# Side-chain swaps in a minibinder against a Nif11 domain-containing protein

The target was a Nif11 domain-containing protein from Halieaceae.

Target sequence: MVNTLLREIELRLDALFAQLAEGFDAPPAQRLRLEGLLEAAALLGIATQAELEAVLTERYCAAFSCSPAEDFGAQWQRLFPFPQIPAMQRRAPVVPSTSDDL

Starting binder sequence: MRVIRDERNLIIEIEFDSEEDFELAVRFLTARKRQAKGRANFDFIADEKRLTVYIYSLDGNFYDIENLLYNIADLVYRLRLYSQ

Predicted complex (target, then binder):
Amino acid sequence: MVNTLLREIELRLDALFAQLAEGFDAPPAQRLRLEGLLEAAALLGIATQAELEAVLTERYCAAFSCSPAEDFGAQWQRLFPFPQIPAMQRRAPVVPSTSDDL
Amino acid sequence: MRVIRDERNLIIEIEFDSEEDFELAVRFLTARKRQAKGRANFDFIADEKRLTVYIYSLDGNFYDIENLLYNIADLVYRLRLYSQ
Repeated sequence: MVNTLLREIELRLDALFAQLAEGFDAPPAQRLRLEGLLEAAALLGIATQAELEAVLTERYCAAFSCSPAEDFGAQWQRLFPFPQIPAMQRRAPVVPSTSDDL
Repeated sequence: MRVIRDERNLIIEIEFDSEEDFELAVRFLTARKRQAKGRANFDFIADEKRLTVYIYSLDGNFYDIENLLYNIADLVYRLRLYSQ
């Protein structure tokens, strides 16, 4: 049985890390869509969070020869496109009075 | 987060309430610079939970600069949203 979603996730992780390794940053939409695929995999029970972390670790190591934990520490998952559940007590921040002019 | 723009550069000033969030952001930029193997078009200064990022337009191509800016902004937002 071929798991097409996990295979697509791996391909997109490899593409993302290849762009980073060449000195470019991916468009934000690419990262957000990858996050959506990770969320779908978890929601559908295709993979557990631990399995998704293992996949990301494996592809990161393949691209950079080190683990995300080595680069970013124990909370490295906060820096990557993982399925995340917002904290229950988090409230909307005060809307910034001036957004930056970009 | 504060952003200052001139013709060729963006300067991003970020103050963190949390030492943990600050360290994650510093680690992110440090790893990103290493991963680019000297081709990164940014630099940064970290001092007492203040992070200042300098993003350069090397050849007038602003597309890659905007991607980096938006990814940093999104990362900062995510850190603050999910911080506990």

All structures and binding effects described here were computed, so experiments might show something different.

## Candidate 1: Ala36→Arg

Swapping Ala36→Arg in the binder's first helix left the modelled interaction about the same. Alanine had only grazed target Leu20 and Gly23, whereas arginine reached target Asp25 and formed a salt bridge. That gain may have been offset by the loss of hydrogen bonds from binder Glu20 and Arg27. The starting design remained the parent sequence, on which the next candidate was built.

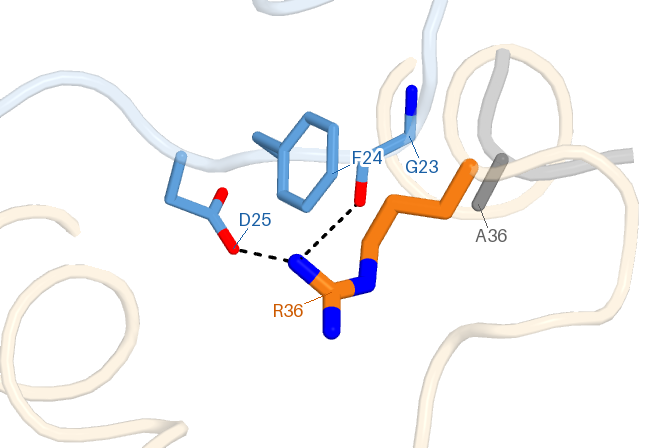
Ala36→Arg is shown with the old side chain in gray, the new one in orange, and target Gly23, Phe24 and Asp25 in blue. Only one of the repeated predictions is pictured each time, with dashes for its possible hydrogen bonds; the description keeps to bonds found in a majority of the models.

## Candidate 2: Phe28→Tyr

With Phe28→Tyr, also in helix 1, predicted binding hardly changed. Either ring rested against target Leu79, and the added hydroxyl found no hydrogen-bond partner on the target. The swap was not kept.

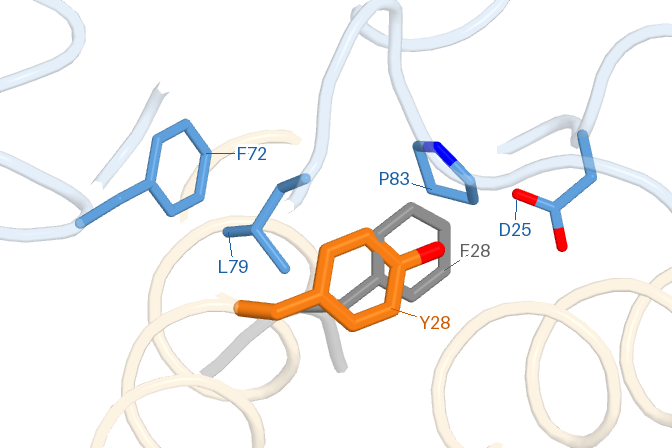
Phe28→Tyr appears with target Asp25, Phe72, Leu79 and Pro83.

## Candidate 3: Ser83→Ala

Ser83→Ala, in the binder's C-terminal tail, made no appreciable difference to the modelled interaction and was set aside. Serine had brushed target Arg78, and alanine made no lasting contact. Although the binder shifted, this position seemed to contribute little.

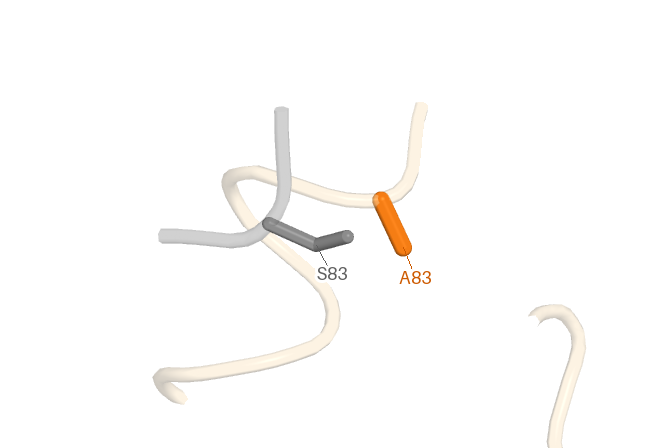
Ser83→Ala is shown with no target residue near enough to draw.

## Candidate 4: Asp64→Tyr, Leu81→Arg and Tyr82→Phe

Combining Asp64→Tyr, Leu81→Arg and Tyr82→Phe in helix 2 left the computed interaction essentially level. Neither Tyr64 nor Arg81 engaged the target steadily. Phe82 stayed against target Gln84 and exchanged target Ile85 for Arg78 as the binder moved. None of the swaps was retained.

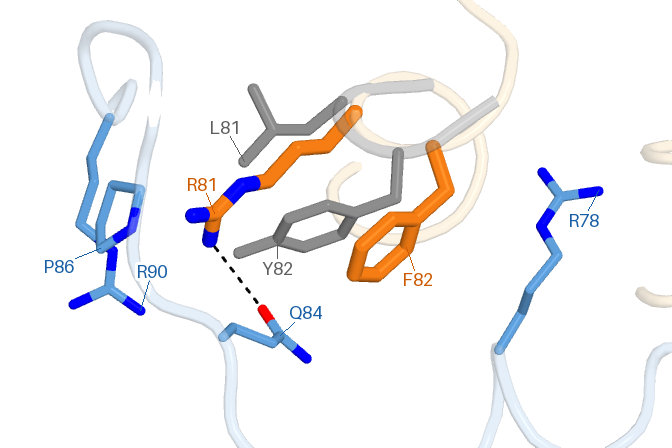
Tyr82→Phe and Leu81→Arg appear with target Arg78, Gln84, Pro86 and Arg90.

## Candidate 5: Tyr82→Phe

On its own, Tyr82→Phe made the modelled interaction neither clearly stronger nor weaker. The ring kept its contact with target Ile85 but lost Gln84, suggesting that the hydroxyl was dispensable. The parent sequence stood.

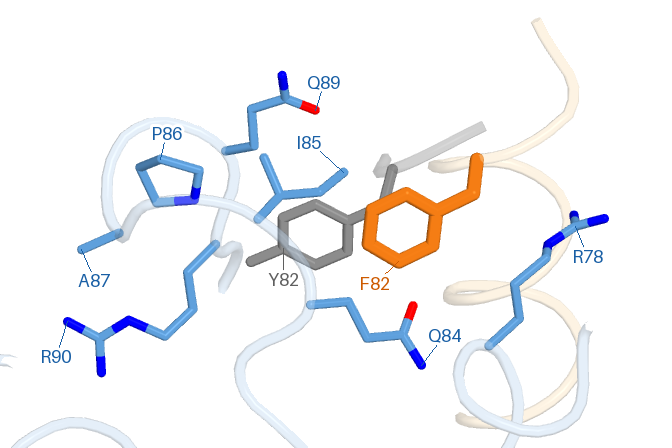
Tyr82→Phe is shown among target residues including Arg78, Gln84 and Ile85.

## Candidate 6: Asp64→Val

After Asp64→Val, predicted binding was much as before. Aspartate had made only glancing contact with target Phe24, and valine made no steady contact. Nearby, binder Asn71 gained a hydrogen bond to target Asp25 while binder Asn67 lost its bond to that residue's backbone, perhaps an even trade. Valine was not adopted.

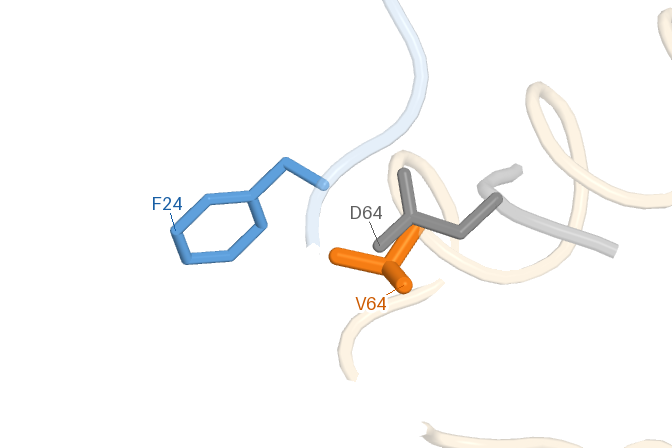
Asp64→Val is shown beside target Phe24.

## Candidate 7: Asn41→Leu, Phe42→His and Leu79→Arg

Asn41→Leu in a loop, Phe42→His in strand 3 and Leu79→Arg in helix 2 together strengthened the modelled interaction. Positions 41 and 42 had lacked steady partners, but now leucine lay against target Phe24 and histidine hydrogen-bonded to target Asp25. Binder position 79 lost its backbone hydrogen bond to target Arg78, and as the pose changed, binder Glu20 and Asp21 released target Gln75 and Arg78. Binder Arg34 gained contacts with target Phe64 and Cys66.

A nonpolar partner for the target loop's aromatic ring and a polar one for its carboxylate plausibly helped, though no single swap could be credited. This candidate became the parent sequence.

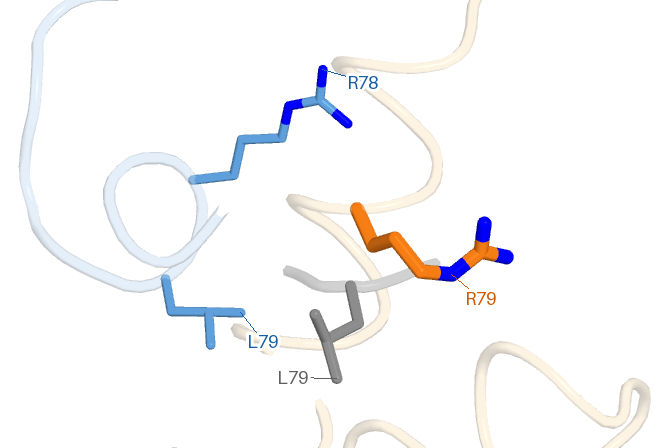
Leu79→Arg appears with the target's Arg78 and Leu79.

## Candidate 8: Ala36→Leu

Ala36→Leu made the modelled interaction far weaker and was discarded. Leucine pressed against target Gly23, which alanine had only skimmed. The binder moved, separating its Leu41 from target Phe24 and its His42 from target Asp25. Since arginine had been tolerated in the earlier parent sequence, size alone was an unlikely cause; the branched leucine may have fitted poorly beside the newly engaged loop.

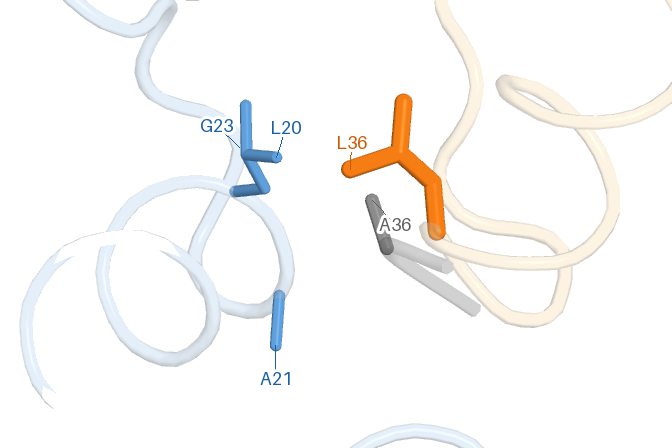
Ala36→Leu is shown with target Leu20, Ala21 and Gly23.

## Candidate 9: Asn67→Leu

With Asn67→Leu in helix 2, the computed interaction weakened. Leucine still touched target Asp25 and Pro27, but its side chain could not reproduce asparagine's hydrogen bond to the Asp25 backbone. Binder His42 also lost its bond to Asp25, so the cost may have reflected a wider disturbance along this target loop. Asparagine stayed.

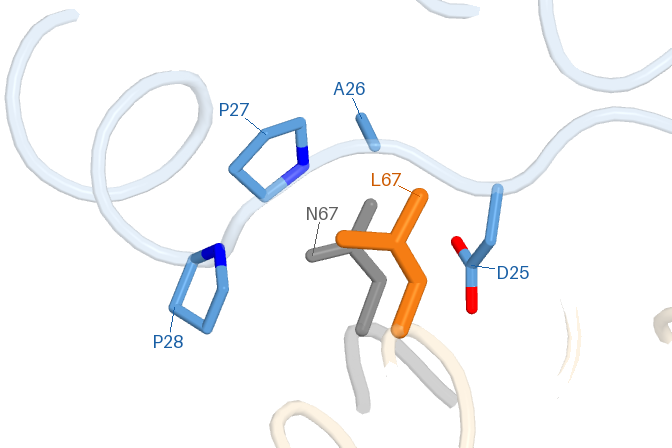
Asn67→Leu appears alongside target Asp25, Ala26, Pro27 and Pro28.

## Candidate 10: Phe28→Gly, Asn67→Ile and Asn71→Asp

The combination of Phe28→Gly, Asn67→Ile and Asn71→Asp sharply weakened predicted binding. The asparagines had hydrogen-bonded to the backbone of target Asp25 and Ala26, and Asn71 also to target Arg31. Their replacements lay instead against the target's Gln84 to Pro86 stretch. Losing amide donors may have dislodged the binder, and glycine may have loosened helix 1, but these effects could not be separated. All were dropped.

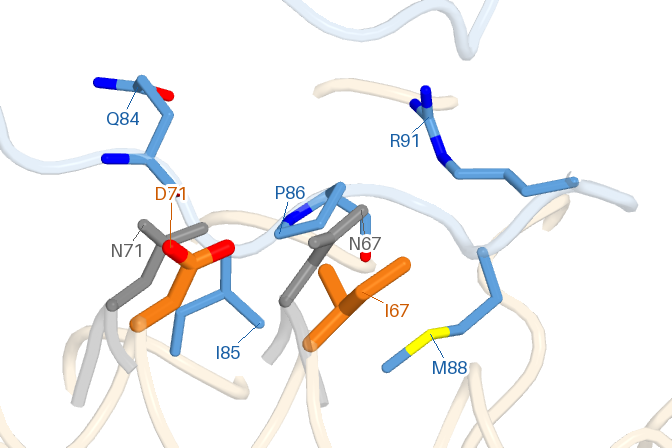
Asn67→Ile and Asn71→Asp are shown with target residues including Gln84, Ile85 and Pro86.

## Candidate 11: Leu68→Glu, Tyr70→Phe and Arg78→Thr

When helix 2 received Leu68→Glu, Tyr70→Phe and Arg78→Thr, the modelled interaction became much weaker. Binder Leu68 had rested on target Asp25, Tyr70 on target Pro28, and Arg78 had paired with target Glu35. No replacement held a steady contact. Repulsion between the new glutamate and Asp25 was one possible cause, and the parent sequence was kept.

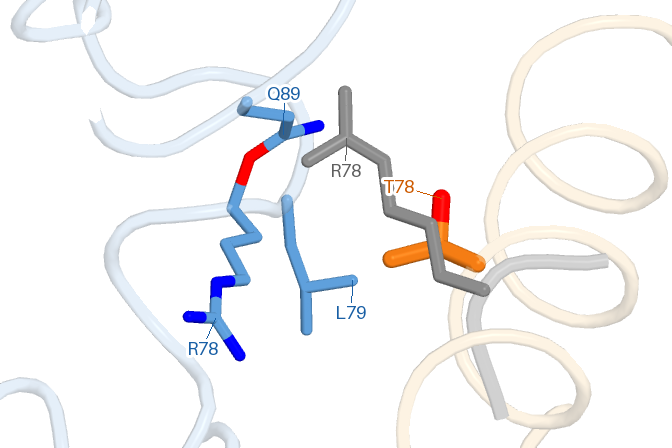
Arg78→Thr appears with the target's Arg78, Leu79 and Gln89.

## Candidate 12: Arg78→Tyr

Arg78→Tyr had little net effect on predicted binding and was not carried forward. It removed the salt bridge to target Glu35, but also a positive charge close to target Arg31. Tyrosine settled against target Gln84 and Arg91, and binder Asp74 paired with that Arg91, so gains and losses apparently balanced.

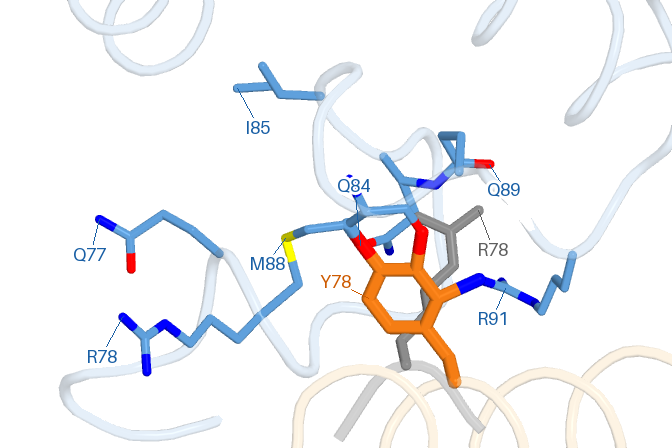
Arg78→Tyr is shown among target residues including Gln84, Ile85 and Arg91.

## Candidate 13: Arg34→Trp, Asn67→Phe and Asp74→Gln

Arg34→Trp in helix 1, with Asn67→Phe and Asp74→Gln in helix 2, greatly weakened the computed interaction. The salt bridges from binder Arg34 to target Asp71 and from binder Asp74 to target Arg31 disappeared. Phe67 covered target Asp25 through Pro28 but offered no hydrogen bond. Aromatic packing seemingly could not replace the lost polar contacts, and the candidate was rejected.

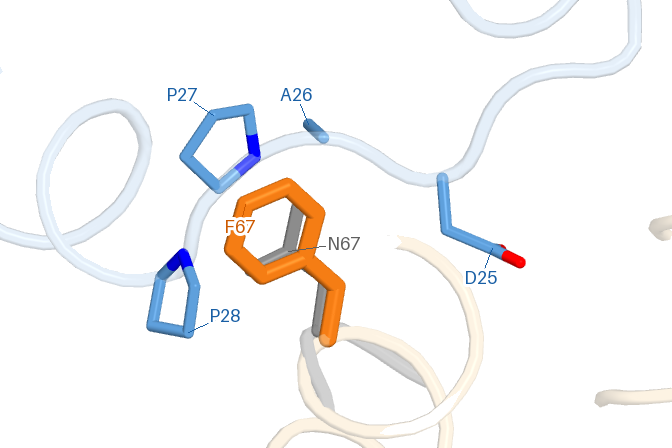
Asn67→Phe appears with target Asp25, Ala26, Pro27 and Pro28.

## Candidate 14: Arg39→Lys

The binder loop swap Arg39→Lys gave a stronger modelled interaction. Arginine had hydrogen-bonded to the backbone of target Ala21, whereas lysine lay along target Glu22 and formed a salt bridge with it. With charge unchanged, the benefit probably came from reach and geometry. Binder Asn67 lost its hydrogen bond to the target Asp25 backbone, suggesting that this bond was not essential. Lys39 entered the parent sequence.

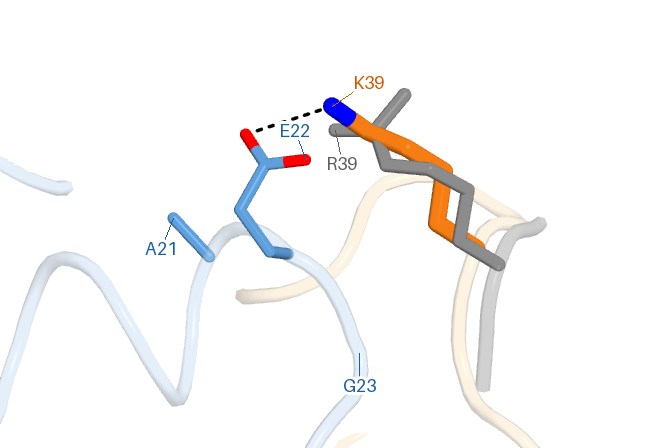
Arg39→Lys is shown beside target Ala21, Glu22 and Gly23.

## Candidate 15: Arg27→Leu, Gln35→Ile and Leu41→Gly

Introducing Arg27→Leu and Gln35→Ile in helix 1, along with Leu41→Gly, left the modelled interaction far weaker. Binder Arg27 had hydrogen-bonded to the backbone of target Phe72, and Gln35 to target Tyr60; their replacements made only packing contacts. Glycine gave up Leu41's hold on target Gly23 and Phe24. Any of these losses could have mattered, and no swap was kept.

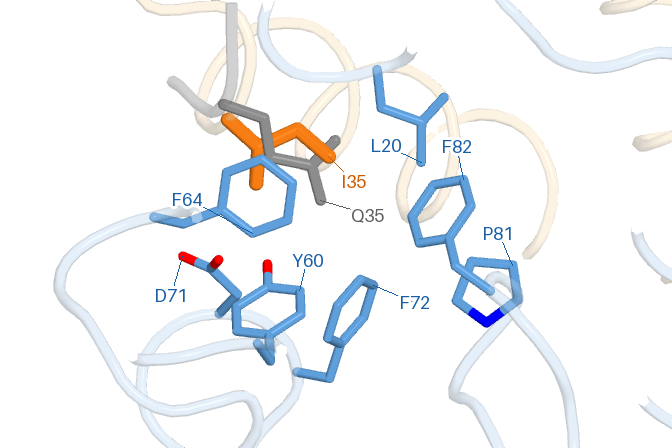
Gln35→Ile appears with target residues including Leu20, Tyr60, Phe64 and Phe82.

## Candidate 16: Leu68→Phe, Asn71→Tyr and Asp74→Thr

With Leu68→Phe, Asn71→Tyr and Asp74→Thr, predicted binding fell steeply. Phe68 scarcely reached target Asp25. Tyr71 preserved a hydrogen bond to target Arg31 but not to the Ala26 backbone, and Thr74 could not form aspartate's salt bridge to Arg31. Binder His42 and Asn67 also lost contacts, suggesting a generally looser grip on the target loop. The parent sequence was unchanged.

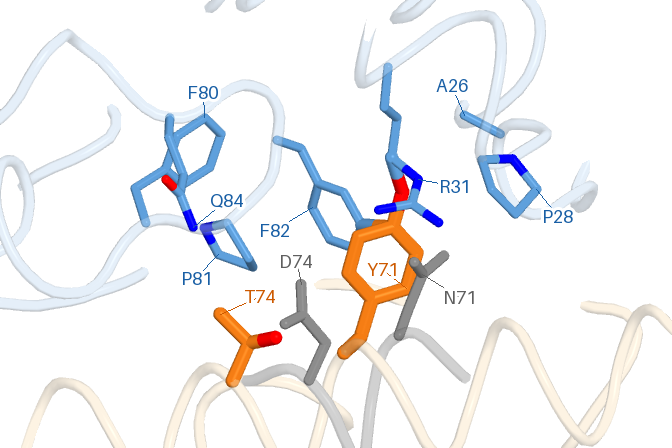
Asn71→Tyr and Asp74→Thr are shown with target residues including Ala26, Arg31, Phe82 and Gln84.

## Candidate 17: Arg34→Ile

Arg34→Ile weakened the modelled interaction. Arginine had paired with target Asp71, hydrogen-bonded to the backbone of target Phe64 and leaned on target Cys66. Isoleucine merely brushed Asp71, and binder Arg27 came away from target Phe72. The site appeared to favor a long, positive side chain, and arginine was retained.

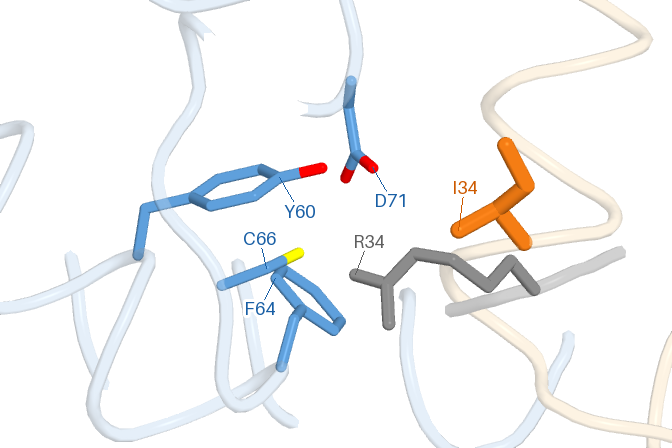
Arg34→Ile appears with target Tyr60, Phe64, Cys66 and Asp71.

## Candidate 18: Asp64→Asn

Following Asp64→Asn, the modelled interaction grew stronger. Where aspartate had only grazed target Phe24, asparagine nestled against target Phe24 and Asp25, hydrogen-bonding to both the backbone and side chain of Asp25. Valine and tyrosine had also removed the negative charge without benefit, albeit in an earlier parent sequence, so the compact amide donor was the likelier explanation. Asn64 was carried forward.

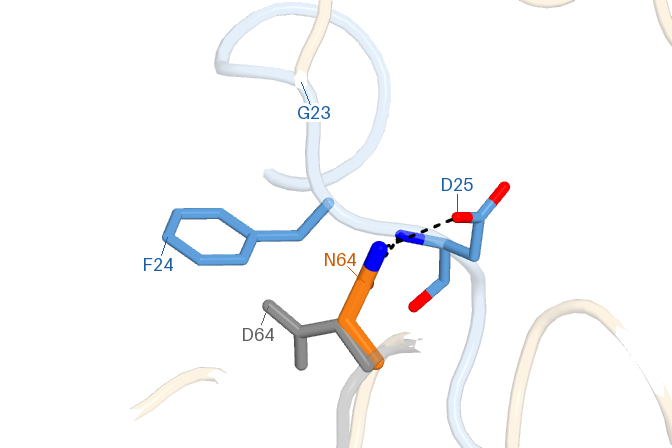
Asp64→Asn is shown with target Gly23, Phe24 and Asp25.

## Candidate 19: Leu68→Phe

Leu68→Phe alone made the computed interaction much weaker and was not kept. Leucine had fitted against target Asp25, but phenylalanine hardly met it, and binder Asn64 lost its hydrogen bonds to that residue. The larger, rigid ring probably disrupted the close fit around the target loop.

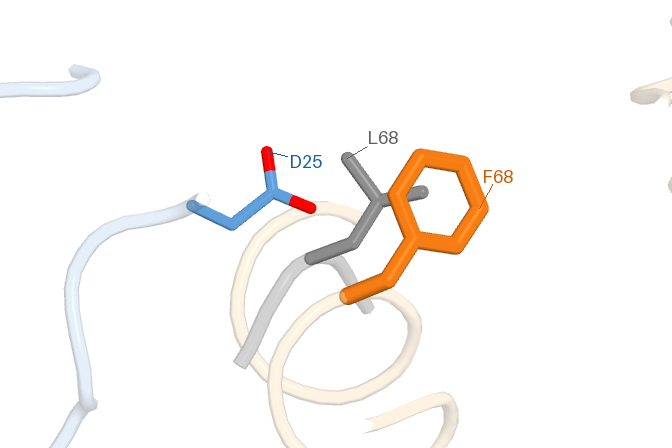
Leu68→Phe appears beside target Asp25.

## What the predictions favored

Candidate 18 was the best design overall, with far stronger predicted binding than the start and a confidently modelled interface. It carried Arg39→Lys, Asn41→Leu, Phe42→His, Asp64→Asn and Leu79→Arg.

Final binder sequence: MRVIRDERNLIIEIEFDSEEDFELAVRFLTARKRQAKGKALHDFIADEKRLTVYIYSLDGNFYNIENLLYNIADLVYRRRLYSQ

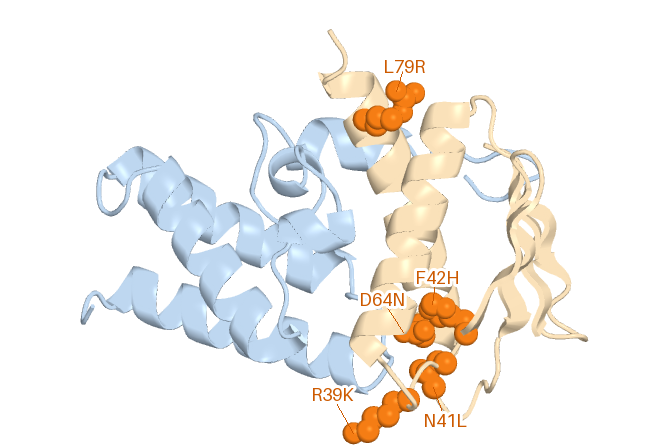
The final complex is shown with the target in pale blue, the binder in pale orange, and side chains that differ from the start as orange spheres.

Above all, the predictions favored a binder that closely surrounded the target's Glu22 to Pro28 segment. Target Asp25 was central, receiving a salt bridge from binder Arg32, hydrogen bonds from binder His42 and Asn64, and packing from binder Asn67 and Leu68. Around these, the preferred binder had lysine at 39 for target Glu22, a nonpolar side chain at 41 for target Phe24, tyrosine at 70 for target Pro28, and an amide at 71 for target Ala26 and Arg31. Binder Asp74 supplied an acidic partner for that arginine.

At a second patch, the predictions favored binder Arg34 opposite target Asp71, supported by hydrogen bonds from binder Arg27 and Gln35. Evidence for binder positions 27, 35, 41, 42, 70, 71 and 74 came only from contacts and combined swaps, and Arg32 was never varied.

The single swaps to avoid, by these predictions, were leucine at binder position 36 or 67, isoleucine at 34 and phenylalanine at 68. The single swaps tried at 28, 78, 82 and 83 mattered little. Well-placed charges and hydrogen-bond donors generally served the modelled interaction better than added hydrophobic bulk.